Mutating an antibody against a head decoration protein

The target, a head decoration protein from Xanthomonadaceae: MKSTPITATAFKTGNSPFLRGGSATFSNLSASAATLQGSDTEAGTYTTLATLPATSQTEVQNLPQWIKLSAAGTVYALAG

The starting antibody Fv: VH: EVKLLESGPGLVAPSESLSITCTISGFSGTSYINSWIRQPPGKGLEWLGVIRRGGDTYFNSLFKSRLSITRDNSKSQVFLEMDSLQTDDTAMYYCAKENTSGSIEYWGQGTSVTVSS VL: EIVMTQSPKFMSTSIGDRVNITCKATQNVEYDVTWYQQKPGQSPQALIFLTLLLATGVPARFTGSGSGTDFTLTINNVKSEDLADYFCLQDYDDEDTFGSGTKLEIK

Computed backbone of the complex, before any changes:
């Protein structure tokens, strides 16, 4: 699978193809905006990395070790 | 602007090998994910294979034993090798590149290959 | 191998009509479908990525829909320049697969 689904469950970067500190393009296939969040630790405090507009593609750089959506959605990512 | 240009032999004798070079130019991102597609005259598109960023290759299972894809990143070139050509390998051969969402977006103009005695 | 069954094989339509072209996958490919237009004598051009996302420069009268196994390209308000072959492609697994194509003719 070339694209990785991103959900409200924390996803670990730092392994191929997603590098910590690297970039990815996030495709939001929903009619509603989504919020991408990140943290340096799995159980830590998640802060907003980007708002992903509805039906859009957004490049996000400097990814932390852990990323997720703030709520369930339809988002796919490809590492840059 | 991403541009791709195929360069191939034009005419190949039966049982011989095909080599096509794809030269990629433009200032697109860091993704070097390139696919090869062919189209026999008057027919549909056939996906042949892909080379991913790390150099891993995947091929159409029907052609896998005859195909090789390699890349020279310093020259921005991707190479298709195909062995044991027969007349039904006559086609337009395209190289293509994925966009940042992982979809094949950028296509070359193609190079025509005819397999004939 | 994932097979993409595309229909119809050919279609004749009038300017201003709405056209639907479908692809059905033999297994769940989520949203990993791209639609291409190939005008006579040209290379294919992308219309729709990830089932839903309009490619840059493509008129909004082209739309995509579906998910999983059933996918549709809709052409609203058909124009003479829409005379082309249309193809779907799945890229869900490591072996990409094109649909067999749809030839669209304009009356």
């Amino acid at each position: 699978m070339k694209s990785t689904p991103i959900t409200a469950t924390a996803f670990k970067t730092g392994n191929s193809p997603f590098l910590r500190g690297g970039s990815a393009t996030f495709s939001n296939l929903s009619a509603s905006a989504a919020t991408l969040q990140g943290s340096d630790t799995e159980a830590g405090t998640y802060t907003t990395l980007a708002t992903l507009p509805a039906t859009s593609q957004t490049e996000v750089q400097n990814l932390p070790q852990w990323i997720k959506l703030s709520a369930a959605g339809t988002v796919y990512a490809l590492a840059g | 602007e991403v541009k791709l240009l195929e360069s191939g032999p034009g005419l190949v004798a039966p049982s011989e090998s095909l080599s096509i070079t794809c030269t990629i130019s433009g200032f697109s991102g860091t993704s070097y994910i390139n696919s090869w597609i062919r189209q026999p005259p008057g027919k549909g598109l056939e996906w042949l294979g892909v080379i991913r960023r790390g150099g891993d290759t995947y091929f159409n299972s029907l052609f896998k034993s005859r195909l090789s894809i390699t890349r020279d990143n310093s020259k921005s070139q991707v190479f298709l090798e195909m062995d044991s050509l027969q007349t039904d390998d006559t086609a337009m051969y395209y190289c293509a590149k994925e966009n940042t969402s992982g979809s094949i977006e950028y296509w070359g103009q193609g190079t025509s290959v005819t397999v004939s005695s | 191998e994932i097979v993409m069954t595309q229909s119809p094989k050919f279609m004749s339509t009038s300017i201003g009509d709405r056209v639907n072209i479908t692809c059905k996958a033999t297994q769940n490919v989520e949203y990993d479908v791209t639609w291409y237009q190939q005008k006579p004598g040209q290379s294919p051009q992308a219309l729709i990525f990830l089932t839903l996302l309009l490619a840059t420069g493509v008129p909004a009268r082209f739309t995509g829909s579906g998910s999983g196994t059933d996918f549709t390209l809709t052409i609203n308000n058909v124009k003479s320049e829409d005379l082309a072959d249309y193809f779907c492609l799945q890229d869900y697994d490591d072996e990409d697969t094109f649909g067999s194509g749809t030839k669209l003719e304009i009356k």

The target site combines strand residues, including Thr25, Ser27 and Gln57, with loop residues such as Leu29, Tyr76 and both ends of the chain. All structures and binding effects here are computed, not measured. Antibody residues are marked heavy or light and numbered sequentially along each chain. Each mutant is built from and compared with the reference, the best design so far.

Heavy Gly54 has no steady target contact, and heavy Asn99 only grazes target Leu78. Is it true that heavy G54D with N99K would cost some binding?

Result: False; predicted binding is about the same, and neither mutation is kept. Heavy Asp54 finds no steady partner and heavy Lys99 still grazes target Leu78, which may explain the indifference.

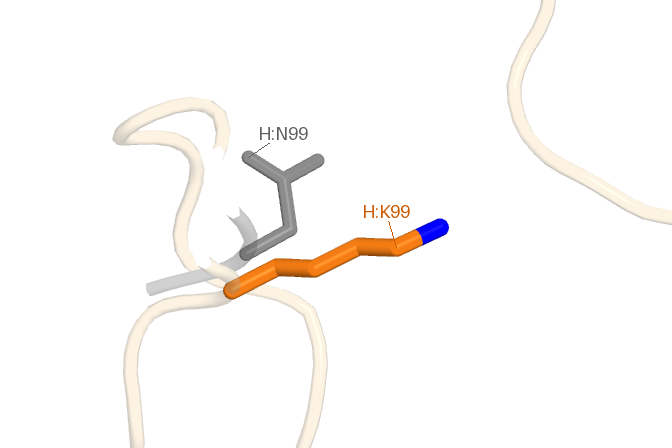
Heavy N99K, with no target residue near enough to draw; close-ups show old side chains gray, new ones orange and target residues blue. The close-ups each come from a single predicted structure, whose polar contacts are dashed; the text counts only contacts that most of the models share.

Heavy Thr100 brushes target Thr25 and Leu78, while light Asp32 brushes target Ser3. Is heavy T100G with light D32Q favourable or unfavourable?

Result: Strongly favourable in the prediction, and this becomes the reference. The heavy Gly100 backbone hydrogen-bonds to target Thr25, while light Gln32 rests against target Lys2 and bonds to Ser3. Glycine may let the loop approach more closely, and glutamine reaches farther than aspartate, but their contributions cannot be separated.

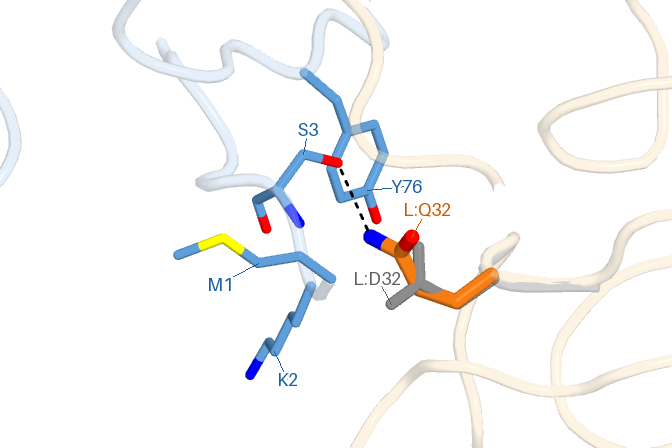
Light D32Q with target Met1, Lys2, Ser3 and Tyr76.

Heavy Arg53 hydrogen-bonds to the target Ala79 backbone and lies against Gly80; light Leu52 meets target Leu29. What would happen with heavy R53S and light L52W?

Result: Predicted binding weakens greatly, and no reliable pose emerges. Serine may be too short to reach the target's C-terminal end, and tryptophan may crowd target Leu29.

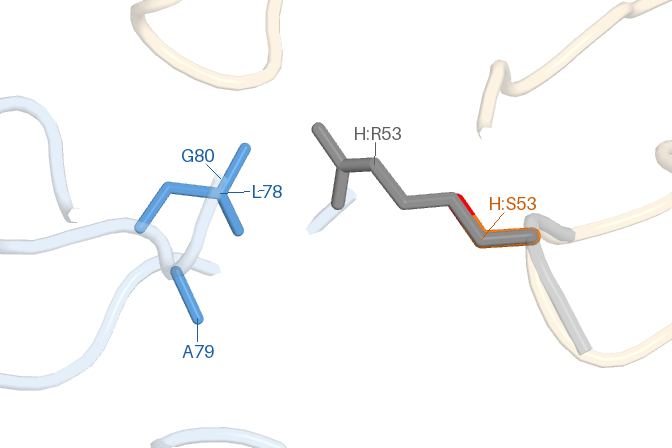
Heavy R53S laid onto the reference pose, with target Leu78, Ala79 and Gly80.

In CDR-H3, the backbones of heavy Gly100 and Gly102 hydrogen-bond to target Thr25 and Met1, respectively. Which binds more tightly, the reference or the heavy G100H and G102T mutant?

Result: The reference, by a wide predicted margin. The mutant cannot be placed with confidence. One or both added side chains may obstruct the loop's close approach.

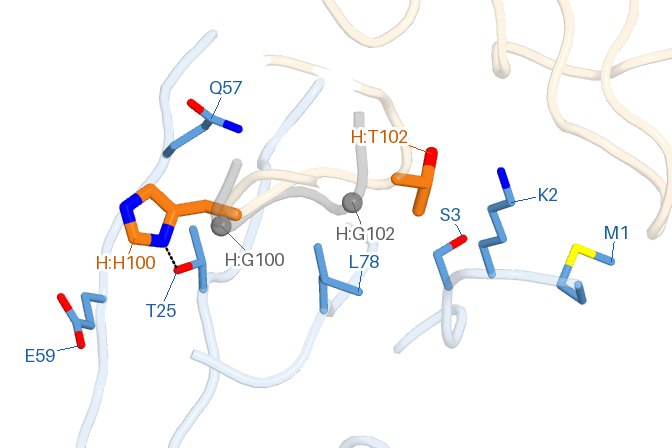
Heavy G100H and G102T amid target residues including Met1, Thr25 and Leu78.

Light Glu30 hydrogen-bonds to target Tyr76, and light Tyr92 leans on target Lys2. How do light E30T and Y92Q affect the thermodynamic favourability of binding?

Result: It is predicted to go down. Both replacements only skim those partners, and light Asp91 loses its backbone bond to target Lys2. Threonine probably lacks glutamate's reach, and glutamine offers less packing surface than a ring.

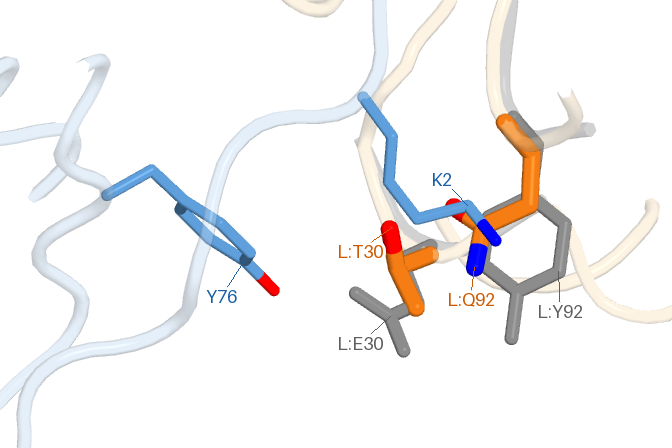
Light E30T and Y92Q with target Lys2 and Tyr76.

Heavy Arg53 holds target Ala79 and Gly80, while heavy Glu98 touches target Met1 and bonds to its backbone. Is it true that heavy R53W with E98D would cost binding?

Result: True; the predicted loss is large, with no dependable pose. Replacing a flexible hydrogen-bond donor and shortening an acid could loosen the hold on both target termini.

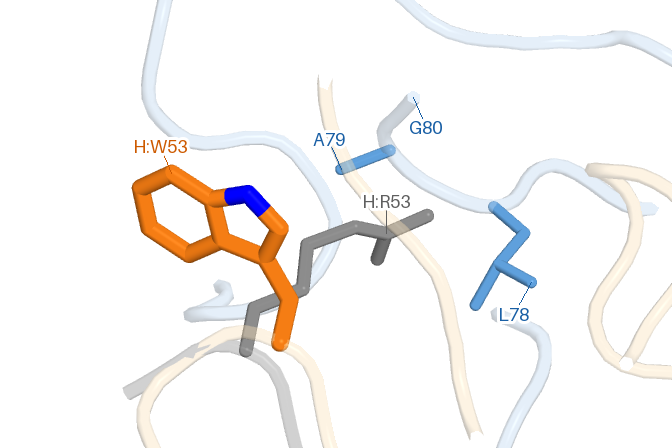
Heavy R53W with target Leu78, Ala79 and Gly80.

Light Asp91 bonds to the backbones of target Met1 and Lys2, and heavy Arg53 to that of target Ala79. Is heavy R53W with light D91F favourable or unfavourable?

Result: Unfavourable, as modelled. Heavy Trp53 settles against target Phe18 instead, and light Phe91 merely grazes target Lys2. A new salt bridge from heavy Glu98 to target Lys2 apparently cannot offset the lost hydrogen bonds, especially with positive heavy Arg52 now near that lysine.

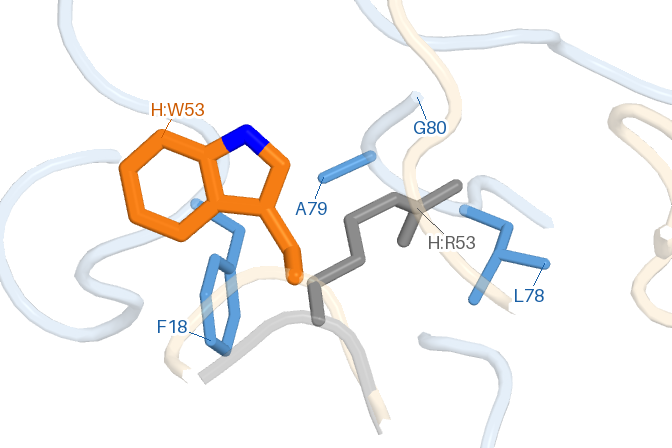
Heavy R53W with target Phe18, Leu78, Ala79 and Gly80.

Heavy Ser101 hydrogen-bonds to target Ser27 and Gln57, and light Asp91 to target Met1 and Lys2. What would heavy S101N with light D91E do?

Result: Binding is expected to weaken. Heavy Asn101 instead bonds through its backbone to target Ser3, while light Glu91 hardly reaches target Lys2. Longer side chains may fit this polar network poorly, though either mutation could be responsible.

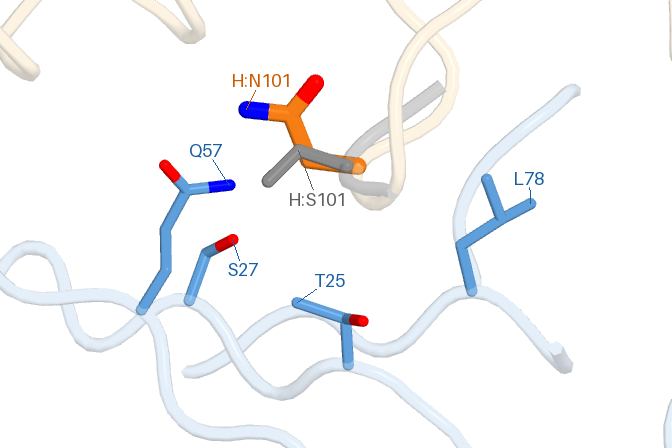
Heavy S101N with target Thr25, Ser27, Gln57 and Leu78.

Heavy Arg52 lies against target Met1, and heavy Gly102 shares a backbone hydrogen bond with it. Which binds more tightly, the reference or the heavy R52T and G102I mutant?

Result: The mutant is predicted to, and becomes the reference. Heavy Thr52 still meets target Met1, while heavy Ile102 only brushes target Leu78. The benefit may be indirect: heavy Ile33 now contacts target Leu78, and heavy Ser103 bonds to the target Met1 backbone, although hydrogen bonds to target Gln57 and Ser3 are lost.

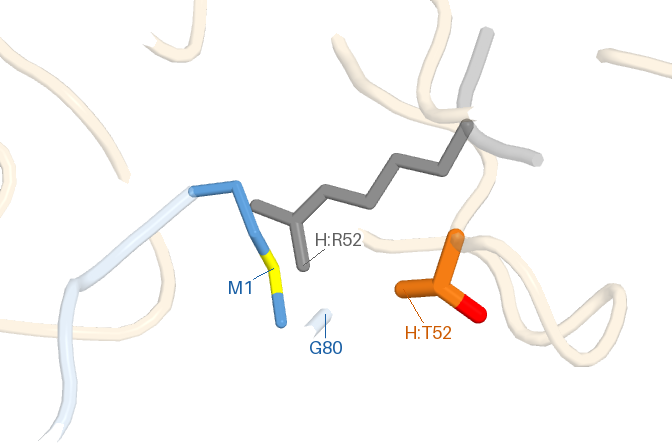
Heavy R52T with target Met1 and Gly80.

Heavy Ser101 now only skims target Thr25, Ser27, Gln57 and Leu78; heavy Glu105 has no lasting target contact. How do heavy S101N and E105G affect the favourability of binding?

Result: Computed favourability falls. Heavy Asn101 hydrogen-bonds to target Ser27 and the backbones of Thr25, Tyr76 and Leu78, while light Gln32 loses its packing against target Tyr76. These mostly richer contacts do not explain the decline.

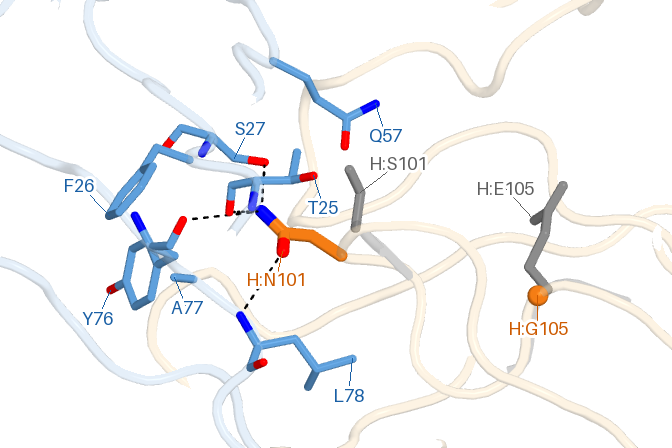
Heavy S101N and E105G with target residues including Thr25, Ser27, Tyr76 and Leu78.

Heavy Ile33 nestles against target Met1, Leu78 and Gly80, whereas heavy Ser101 touches the site lightly. Is it true that heavy I33L with S101N would cost binding?

Result: True, predicted binding drops. Heavy Leu33 contacts target Phe18 instead, and heavy Asn101 meets target Gln57. Isoleucine's branching may suit the termini better, but heavy S101N has accompanied every one of its partners into a loss and could itself be the cause.

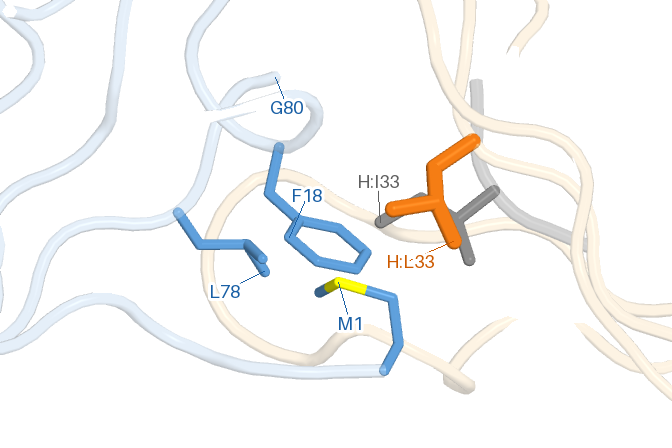
Heavy I33L with target Met1, Phe18, Leu78 and Gly80.

Heavy Ser103 bonds to the target Met1 backbone and contacts Leu78; light Tyr92 now just grazes target Lys2. Is heavy S103G with light Y92R favourable or unfavourable?

Result: Neither; the prediction looks neutral, and the reference stays. Heavy Gly103 skims target Met1, and light Arg92 skims target Pro5. The pose shifts, and new packing against target Pro17 and Phe18 may balance losses at Met1 and Leu78.

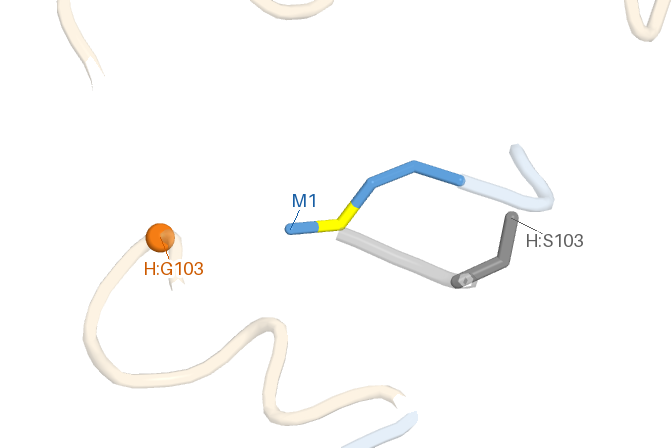
Heavy S103G with target Met1, the reference laid onto the new pose.

Heavy Arg53 engages target Ala79 and Gly80, and light Tyr31 lies across target Leu29, Thr74 and Tyr76. What would follow from heavy R53K with light Y31D?

Result: Modelled binding weakens sharply. Heavy Lys53 keeps the charge but loses the bond to target Ala79. Light Asp31 hydrogen-bonds to target Tyr76 but no longer covers Thr74. A charged group probably suits this largely nonpolar patch less well than a ring, though both mutations may contribute.

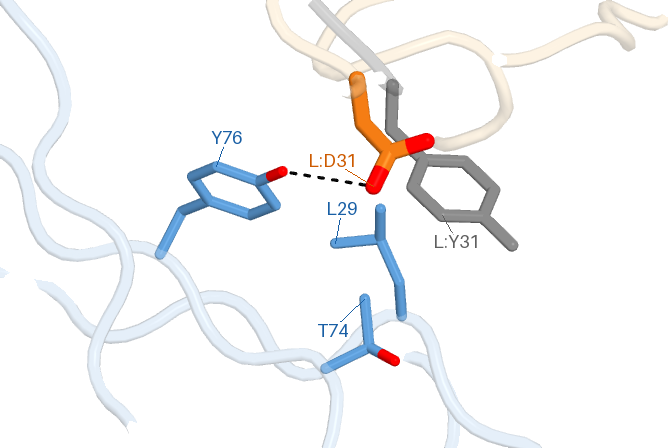
Light Y31D with target Leu29, Thr74 and Tyr76.

Heavy Gly100 now brushes target Thr25 and Leu78, while light Tyr31 spans target Leu29, Thr74 and Tyr76. Which binds more tightly, the reference or the heavy G100S and light Y31I mutant?

Result: The reference, by far, in the prediction. Heavy Ser100 hydrogen-bonds to target Thr25, but light Ile31 retains only target Tyr76, and the pose shifts toward target Phe18 at the expense of Met1 and Leu78. The ring's breadth, glycine's small size or both may matter.

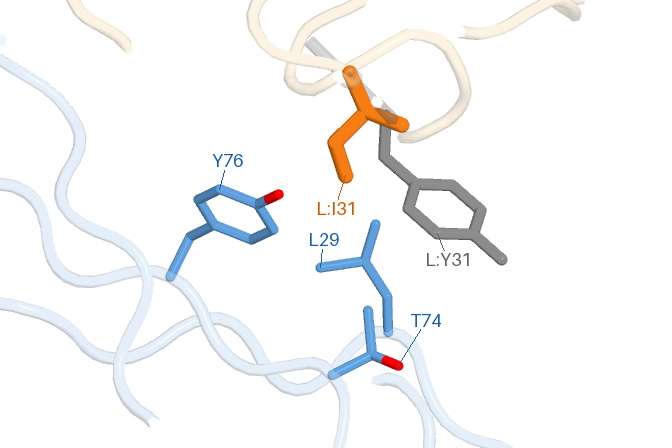
Light Y31I with target Leu29, Thr74 and Tyr76.

Heavy Gly54 lacks a steady target partner, and light Asp91 now rests against target Met1. How do heavy G54D and light D91E affect the favourability of binding?

Result: It is predicted to rise, and both are kept. Light Glu91 hydrogen-bonds to the target Met1 backbone, while heavy Asp54 grazes target Ser16, Pro17 and Gly80. Glutamate's reach may help here. Each mutation appeared earlier in a mutant that brought no gain, so partners or background probably matter.

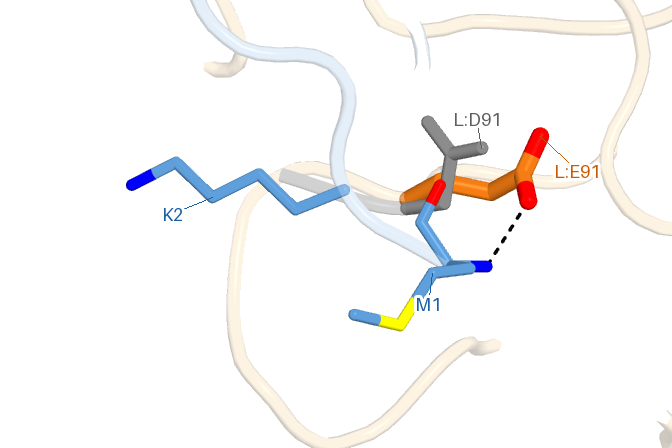
Light D91E with target Met1 and Lys2.

The best design overall carries heavy R52T, G54D, T100G and G102I with light D32Q and D91E. Its modelled interface is confident, and it is predicted to bind far better than the start.

Its sequence: VH: EVKLLESGPGLVAPSESLSITCTISGFSGTSYINSWIRQPPGKGLEWLGVITRDGDTYFNSLFKSRLSITRDNSKSQVFLEMDSLQTDDTAMYYCAKENGSISIEYWGQGTSVTVSS VL: EIVMTQSPKFMSTSIGDRVNITCKATQNVEYQVTWYQQKPGQSPQALIFLTLLLATGVPARFTGSGSGTDFTLTINNVKSEDLADYFCLQEYDDEDTFGSGTKLEIK

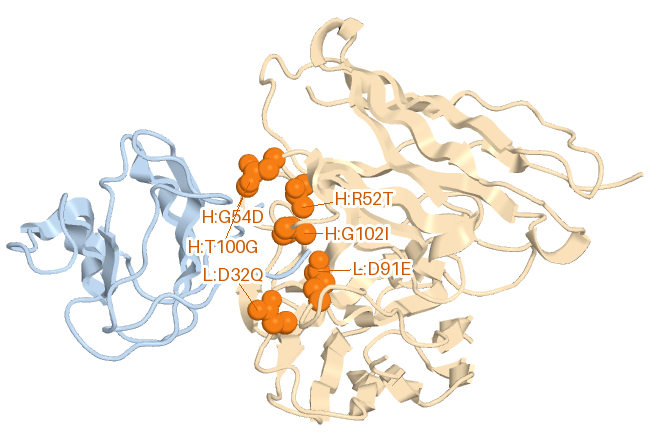
The final complex, with the target pale blue, the antibody pale orange and mutated side chains as orange spheres.

What does this target want from a binder? The predictions favour broad nonpolar cover over target Leu29 and Tyr76, supplied by aromatic light Tyr31 and light Leu50, Leu52 and Leu53, with light Glu30 hydrogen-bonding to the target tyrosine.

They also favour holding both target termini. Heavy Ser103 and the acids light Glu91 and Asp96 bond to the target Met1 backbone, and light Gln32 to that of target Ser3. Branched heavy Ile33 and Thr52 pack around target Met1, while long heavy Arg53 secures target Gly80.

Because mutations came in pairs, the cautions are inferences. The predictions favour keeping glycine at heavy 100, although heavy 102 accepts isoleucine. They argue against replacing heavy Arg53 or light Tyr31, and against asparagine at heavy 101, even where the substitute adds hydrogen bonds.